The target is a DUF2750 domain-containing protein from Gammaproteobacteria.

Target sequence: MSVEIIGDREFITSVQGQDGVWVLMAGQSLYALPAEGGRALPVWSSAEKAEVFAENLNQRGLSPVFVPMSNFLGADWLGSSSLQIVDVLASPRYGQESLTYTADELRAKLKT

Starting minibinder: SEEERRVKPFSLLNPEYRAQFVRKVRERAGGGDFTPEDALEALRELVEENGLERNVPSEENLRRRAERFYRFLERERERQ

The predicted pose of the binder on its target:
């Protein structure tokens, strides 16, 4: 049996092109989901996609915040021992299963 | 209708996926000790049966996830 591997080029290309990712925050609180061993962090390739997700989530106070690529790949985000990000959800759409990278995999892809 | 659906996590913290994964691993291992290869094949079956092929970006992703699932279940079995 084989898993059909659908290309992830659109997401990777978009975040490389804008040199960063968008996250959702409510004040100082980062929107993230629990995962085994840490958190799953949703990120978006545009502010508009993040805004649409936040509107559908119906959770007030969530706003898109841009994280430059160098910060995202560094010790403050994917390398953070306090955030413990183990998965990244790539431009998730509300109510749908998400394209999901492991954090180590995505970090390696974006550094090259 | 919007409030009824959220992001569905692809993880063992989802009870439905956890139950499916554990069952498939046990079937492959025959109820005893299981291997990382058993975990990988169980994960492939789980992905196919739940229509999650579009949610897995690469074969490397499957291997890394299977390893993490394997380690997570091993730690839970120790439970001490």
């Amino acid at each position: 049996m084989s898993v059909e591997i659908i290309g992830d080029r659109e997401f990777i290309t978009s975040v490389q092109g804008q040199d960063g990712v968008w996250v959702l925050m409510a004040g100082q609180s980062l929107y993230a989901l629990p995962a085994e061993g840490g958190r799953a962090l949703p990120v978006w390739s545009s502010a508009e996609k993040a805004e649409v997700f936040a509107e559908n989530l119906n959770q007030r106070g969530l706003s898109p915040v841009f994280v430059p690529m160098s910060n995202f790949l560094g010790a403050d985000w994917l390398g953070s021992s306090s955030l413990q990000i183990v998965d990244v959800l790539a431009s998730p759409r509300y109510g749908q299963e998400s394209l999901t990278y492991t954090a180590d995999e995505l970090r390696a892809k974006l550094k090259t | 209708s919007e409030e009824e659906r959220r992001v569905k996590p692809f993880s063992l913290l989802n009870p439905e996926y956890r139950a499916q994964f554990v069952r498939k691993v046990r079937e492959r291992a025959g109820g005893g000790d299981f291997t990382p290869e058993d975990a990988l094949e169980a994960l492939r079956e789980l992905v196919e049966e739940n229509g999650l092929e579009r949610n897995v970006p690469s074969e490397e992703n499957l291997r890394r996830r299977a390893e993490r699932f394997y380690r997570f279940l091993e730690r839970e079995r120790e439970r001490q």

All structures and outcomes described here are computational predictions, not measurements.

The first variant combines N55L, N61R and R68Q. The binder's N55 hydrogen-bonds to the target's backbone at E97 and S98, its N61 to target T100 and E105, and its R68 forms salt bridges with target E36 and D87. This set is predicted to underperform the starting design by a wide margin. No reliable bound arrangement emerges, perhaps because several polar anchors change at once.

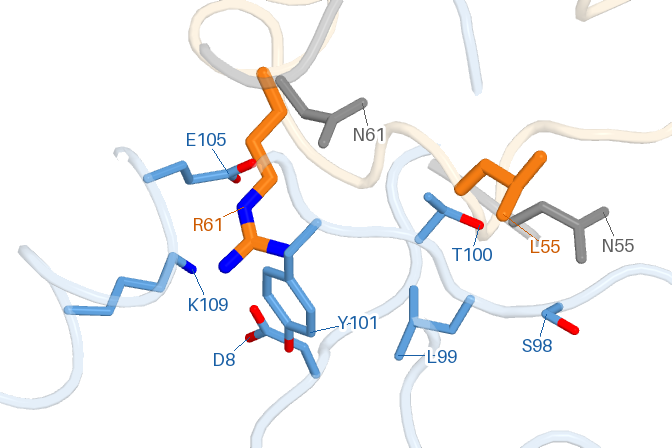
N55L and N61R laid onto the earlier pose near target S98, T100 and E105, with old side chains gray, new ones orange and target residues blue. The close-ups each come from a single predicted structure, whose polar contacts are dashed; only those that persist from model to model count as bonds in the text.

E3D changes a first-helix residue with no steady target contact, and P57S replaces a loop proline resting against target L99, T100 and Y101. Binding probably improves, and this becomes the working design. D3 still makes no steady contact, but S57 hydrogen-bonds to the target's T100 backbone and to E105. Serine has the backbone NH that proline lacks, plus a hydroxyl, making it the likelier contributor, though neither mutation is tried alone.

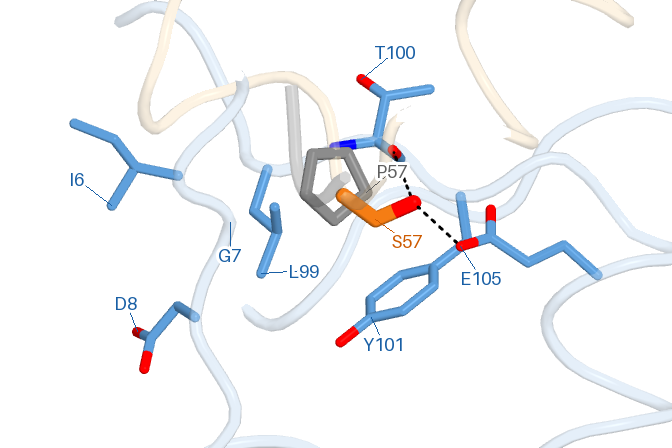
P57S beside target L99, T100, Y101 and E105.

E41N, R44L and E53N come next. Binder E41 grazes target M1, R44 lies against target V3, and E53 touches target V3 and I6, pairing backbones with the latter. The mutations greatly weaken predicted binding. The model cannot settle on a complex; disturbed contacts with the target's N-terminus are one possible cause.

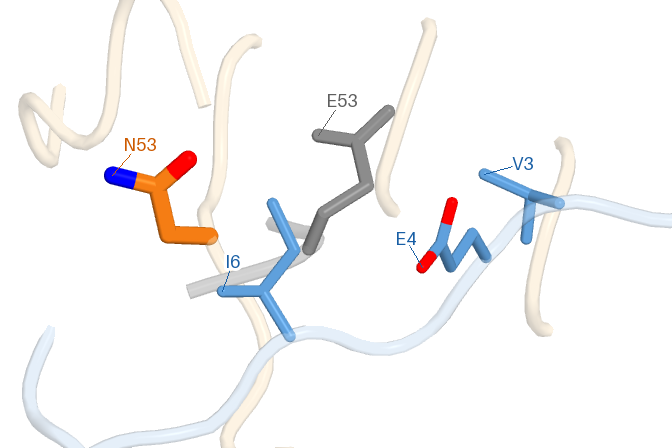
E53N laid onto the earlier pose near target V3, E4 and I6.

V7M, K8L and K24L alter a valine touching target L33 and F53, a lysine against target E97, and a lysine with no steady contact. Computed affinity turns out higher, and all three enter the working design. M7 keeps the valine's partners, reaches target L89, Y94 and G95, and bonds through its backbone to S98. L8 meets target A35 and A40, while L24 finds no steady partner. Longer nonpolar reach plausibly suits this largely hydrophobic patch, although the credit cannot be divided.

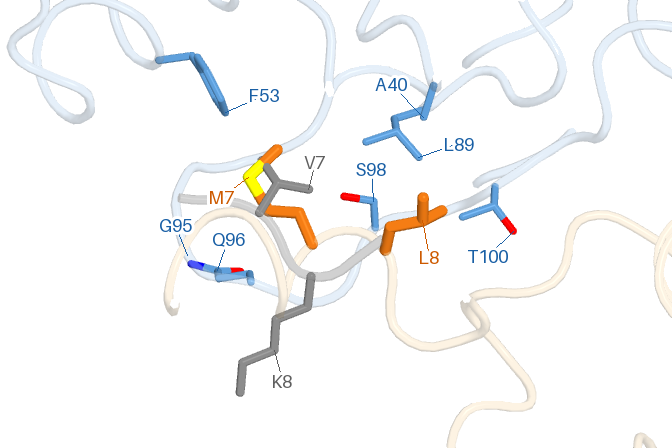
V7M and K8L among target A40, F53, L89, G95 and S98.

S58K replaces a loop serine that hydrogen-bonds to target E105. Applied to the working design, it yields a much looser predicted binder. The lysine gives up that bond and lies against target K109, and backbone bonds from binder M7 to target S98 and binder S57 to target T100 disappear. Repulsion between the two lysines probably unsettles the fit.

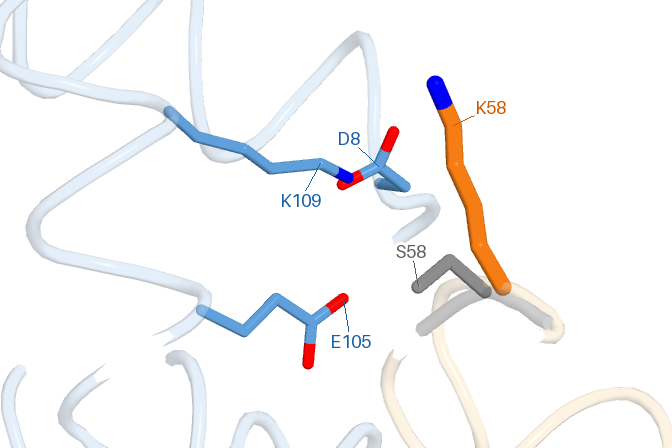
S58K near target E105 and K109.

M7A and S57P change the methionine in the hydrophobic patch and the serine bonded to target T100 and E105. The pair is predicted to fall far short of the working design. A7 only brushes target L33, L89 and S98, and P57 touches L99 through Y101 without the serine's hydrogen bonds. Either loss could account for the decline.

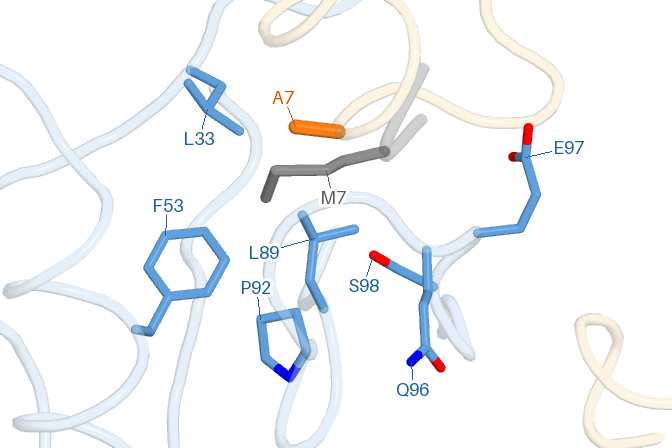
M7A near target L33, F53, L89 and S98.

S57T alters the same serine, while F69G removes a fourth-helix ring lying against target E36. Binding probably deteriorates sharply, with no dependable placement of the binder. Threonine's branch may crowd the loop, or glycine may loosen the helix while surrendering the ring's contact.

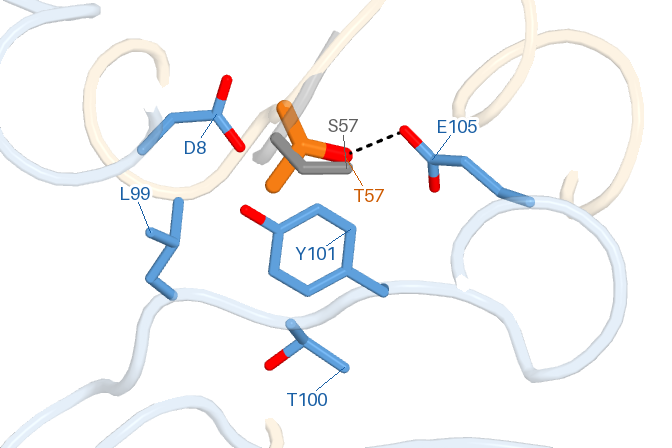
S57T near target L99, T100, Y101 and E105.

F69Y, on its own, adds a hydroxyl to that ring beside target E36. It strengthens predicted binding and joins the working design. Y69 keeps the same contact; elsewhere, binder D3 and R6 reach target G95, and binder R65 hydrogen-bonds to target T100. Tyrosine may suit a polar neighbor better, but it shows no hydrogen bond of its own to the target, so the local contacts do not explain the gain.

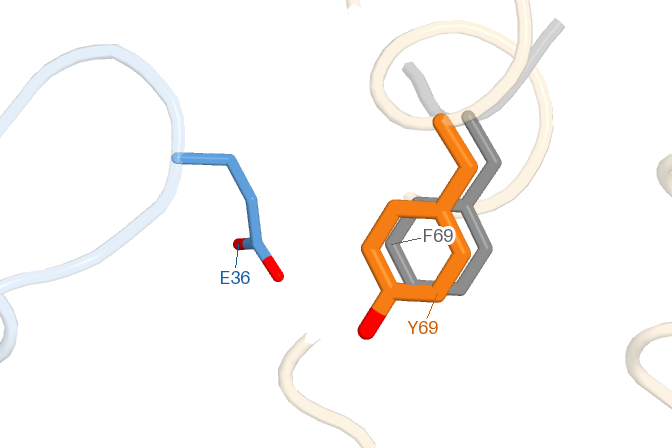
F69Y beside target E36.

L8A, S58K and N61I are applied together. Binder L8 now lightly contacts target residues including A35, A40 and L89, S58 bonds to target E105, and N61 to the target's T100 backbone. Expected affinity is far lower, and the binding mode is unresolved. S58K is already damaging alone, so little can be inferred about its companions.

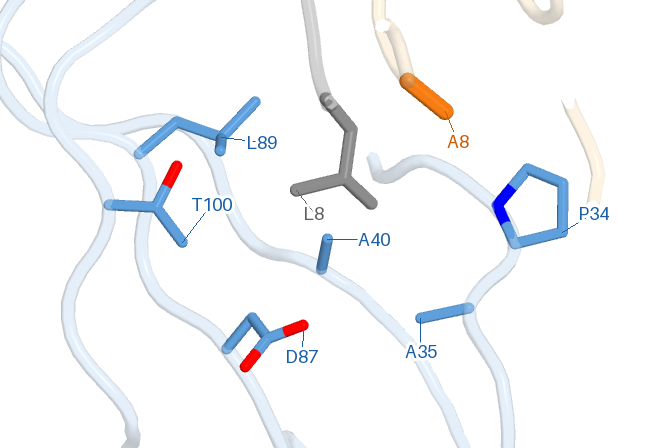
L8A near target A35, A40, L89 and T100.

L12R and Y69H change two binder residues that touch target E36, the leucine also through a backbone hydrogen bond. The result is a far looser binder in the prediction, without a trustworthy docked structure. Arginine might seem a natural partner for glutamate, but any such attraction appears insufficient in this combination.

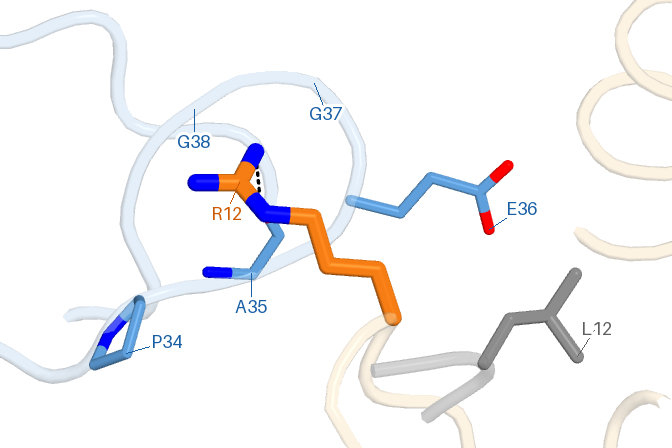
L12R near target P34, A35 and E36.

L8F enlarges the lightly engaged leucine, and E48Q neutralizes a third-helix glutamate skimming target M1 and V3. This variant is computed to underperform the working design. F8 presses more fully against target A35, A40, D87, L89 and T100, and Q48 meets M1. However, binder M7 loses target L89 and P92, and binder S11 loses its bond to target E36. The ring may gain its contacts at its neighbors' expense.

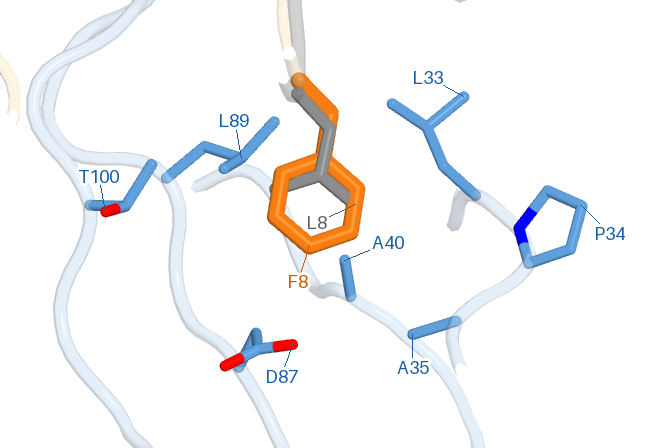
L8F among target A35, A40, D87, L89 and T100.

E48M, L52M and V56A replace that glutamate, a loop leucine against target E97, and a loop valine against target I5. Binding probably suffers severely, and no convincing complex forms. Shortening the valine could strip nonpolar contact from target I5, but the three effects are inseparable.

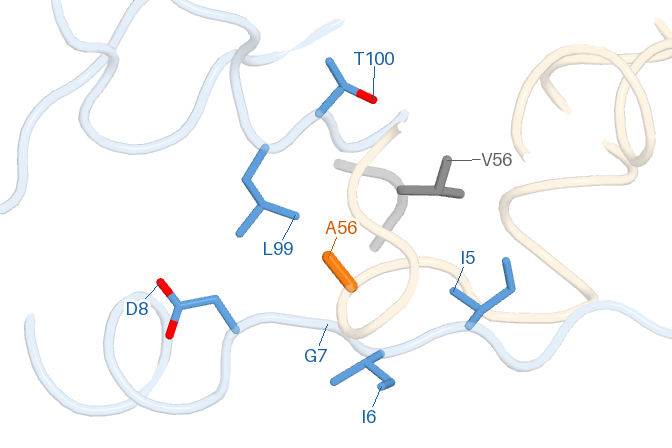
V56A laid onto the earlier pose near target I5, I6 and L99.

F72A trims another fourth-helix ring that rests against target E36. It weakens predicted binding. A72 makes no steady contact, binder R6 leaves target G95 and E97, and binder R65 loses its bond to target T100. The ring seems to help seat the binder beyond its own contact.

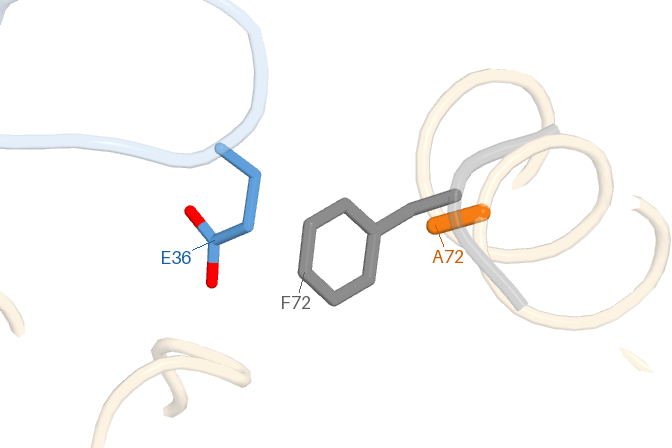
F72A near target E36.

E60R and N61S change a fourth-helix glutamate touching target E105 and the asparagine bonded to the target's T100 backbone. Modelled affinity comes out much lower. R60 merely grazes target A108, forming no salt bridge, and S61 bonds to target E105 instead of T100. Binder N55 and R65 also each lose a bond to target T100, suggesting that the network around this residue is worth more than the new bond.

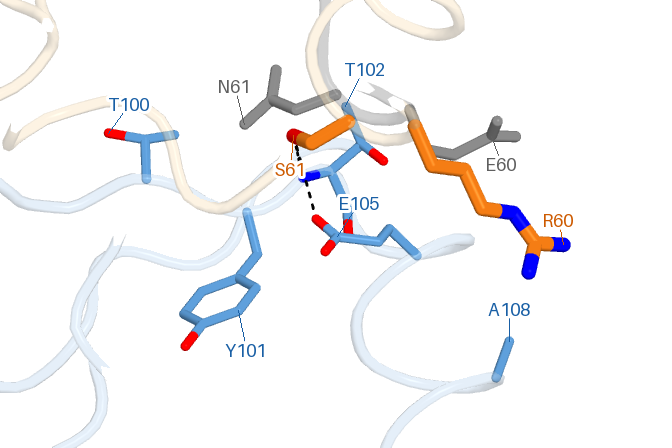
E60R and N61S near target T100, E105 and A108.

F10Q, E41F and R54M alter a loop phenylalanine against target T100, a glutamate now without steady contact, and an arginine brushing target I6 and L99. They yield a much weaker predicted binder whose position remains uncertain. Loss of the ring is a candidate cause, as F10 has the firmest contact of the three.

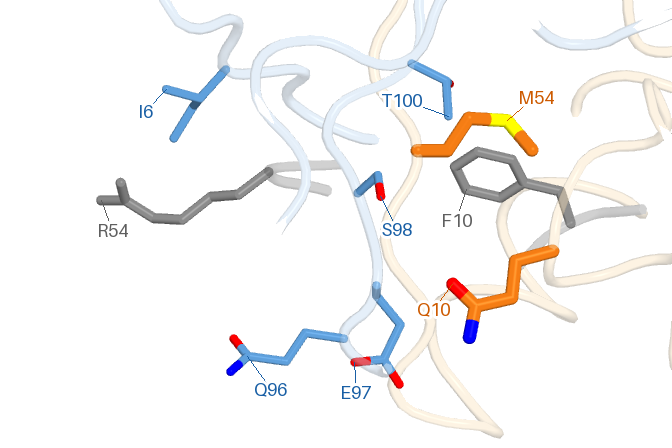
F10Q and R54M laid onto the earlier pose near target I6, E97 and T100.

E4L is paired with F10Q. Binder E4 hydrogen-bonds to target Y31 and touches L33, while F10 lies against target T100. The pair is expected to trail the working design by far, again with no credible bound arrangement. Leucine cannot supply the bond to target Y31, and F10Q recurs in two large declines, but neither is isolated.

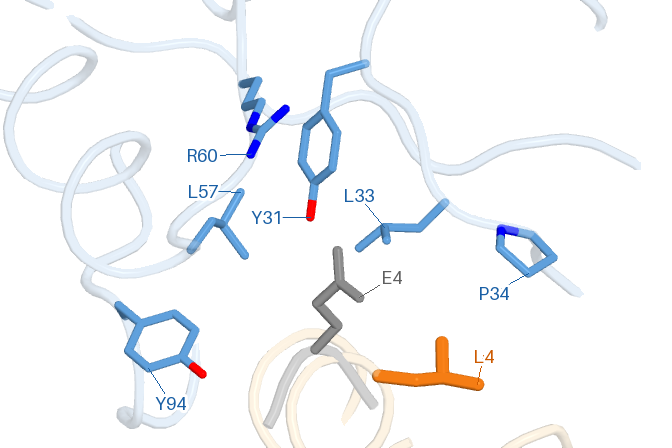
E4L near target Y31, L33 and Y94.

N55L alone replaces the loop asparagine bonded to the target's backbone at E97, S98 and T100. Binding probably deteriorates. L55 touches target E97, S98 and L99 and retains backbone pairing with T100, but the bonds to E97 and S98 vanish. Exposed backbone apparently needs a polar partner. The decline is milder than in the first variant, suggesting that N61R, R68Q or both add harm there, though the background differs.

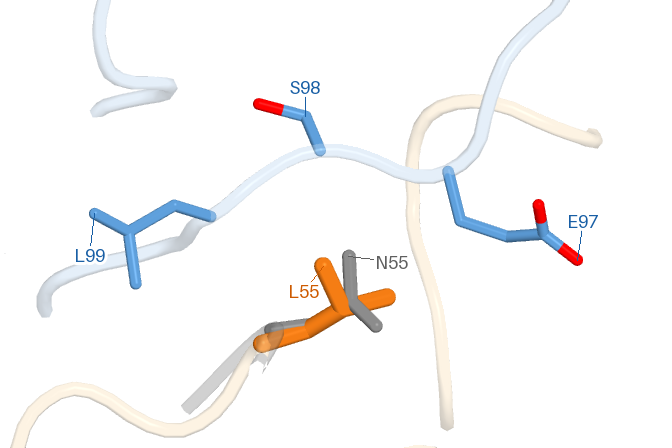
N55L beside target E97, S98 and L99.

The best design carries E3D, V7M, K8L, K24L, P57S and F69Y. It has a confidently modelled interface and is predicted to bind far better than the start.

Its sequence: SEDERRMLPFSLLNPEYRAQFVRLVRERAGGGDFTPEDALEALRELVEENGLERNVSSEENLRRRAERYYRFLERERERQ

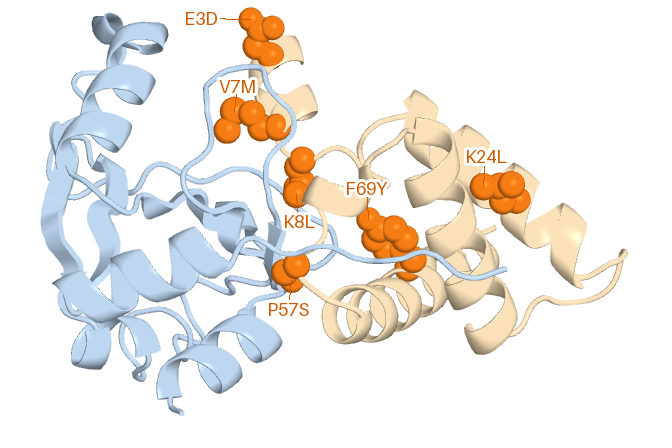
The final complex, with the target pale blue, the binder pale orange and side chains that differ from the start as orange spheres.

Against this target, the predictions favor hydrogen bonding along its E97 to T100 stretch and to E105, supplied by binder N55, S57, S58 and N61. They favor a long, flexible nonpolar side chain at binder position 7, reaching target F53, L89 and Y94, with a moderate one such as leucine at 8. Beside target E36 they favor aromatic rings, tyrosine at binder position 69 and phenylalanine at 72. Binder R65 and R68 supply salt bridges to the target's acidic D87, and R68 also to E36, although their individual worth is untested.

The clearest things to avoid, all predicted from single mutations, are lysine at binder position 58 near target K109, leucine in place of the amide at 55, and trimming the ring at 72. Combined mutations suggest, less certainly, avoiding proline at binder position 57, alanine at 7 and extra bulk at 8, and leaving binder E4, F10, L12 and V56 intact.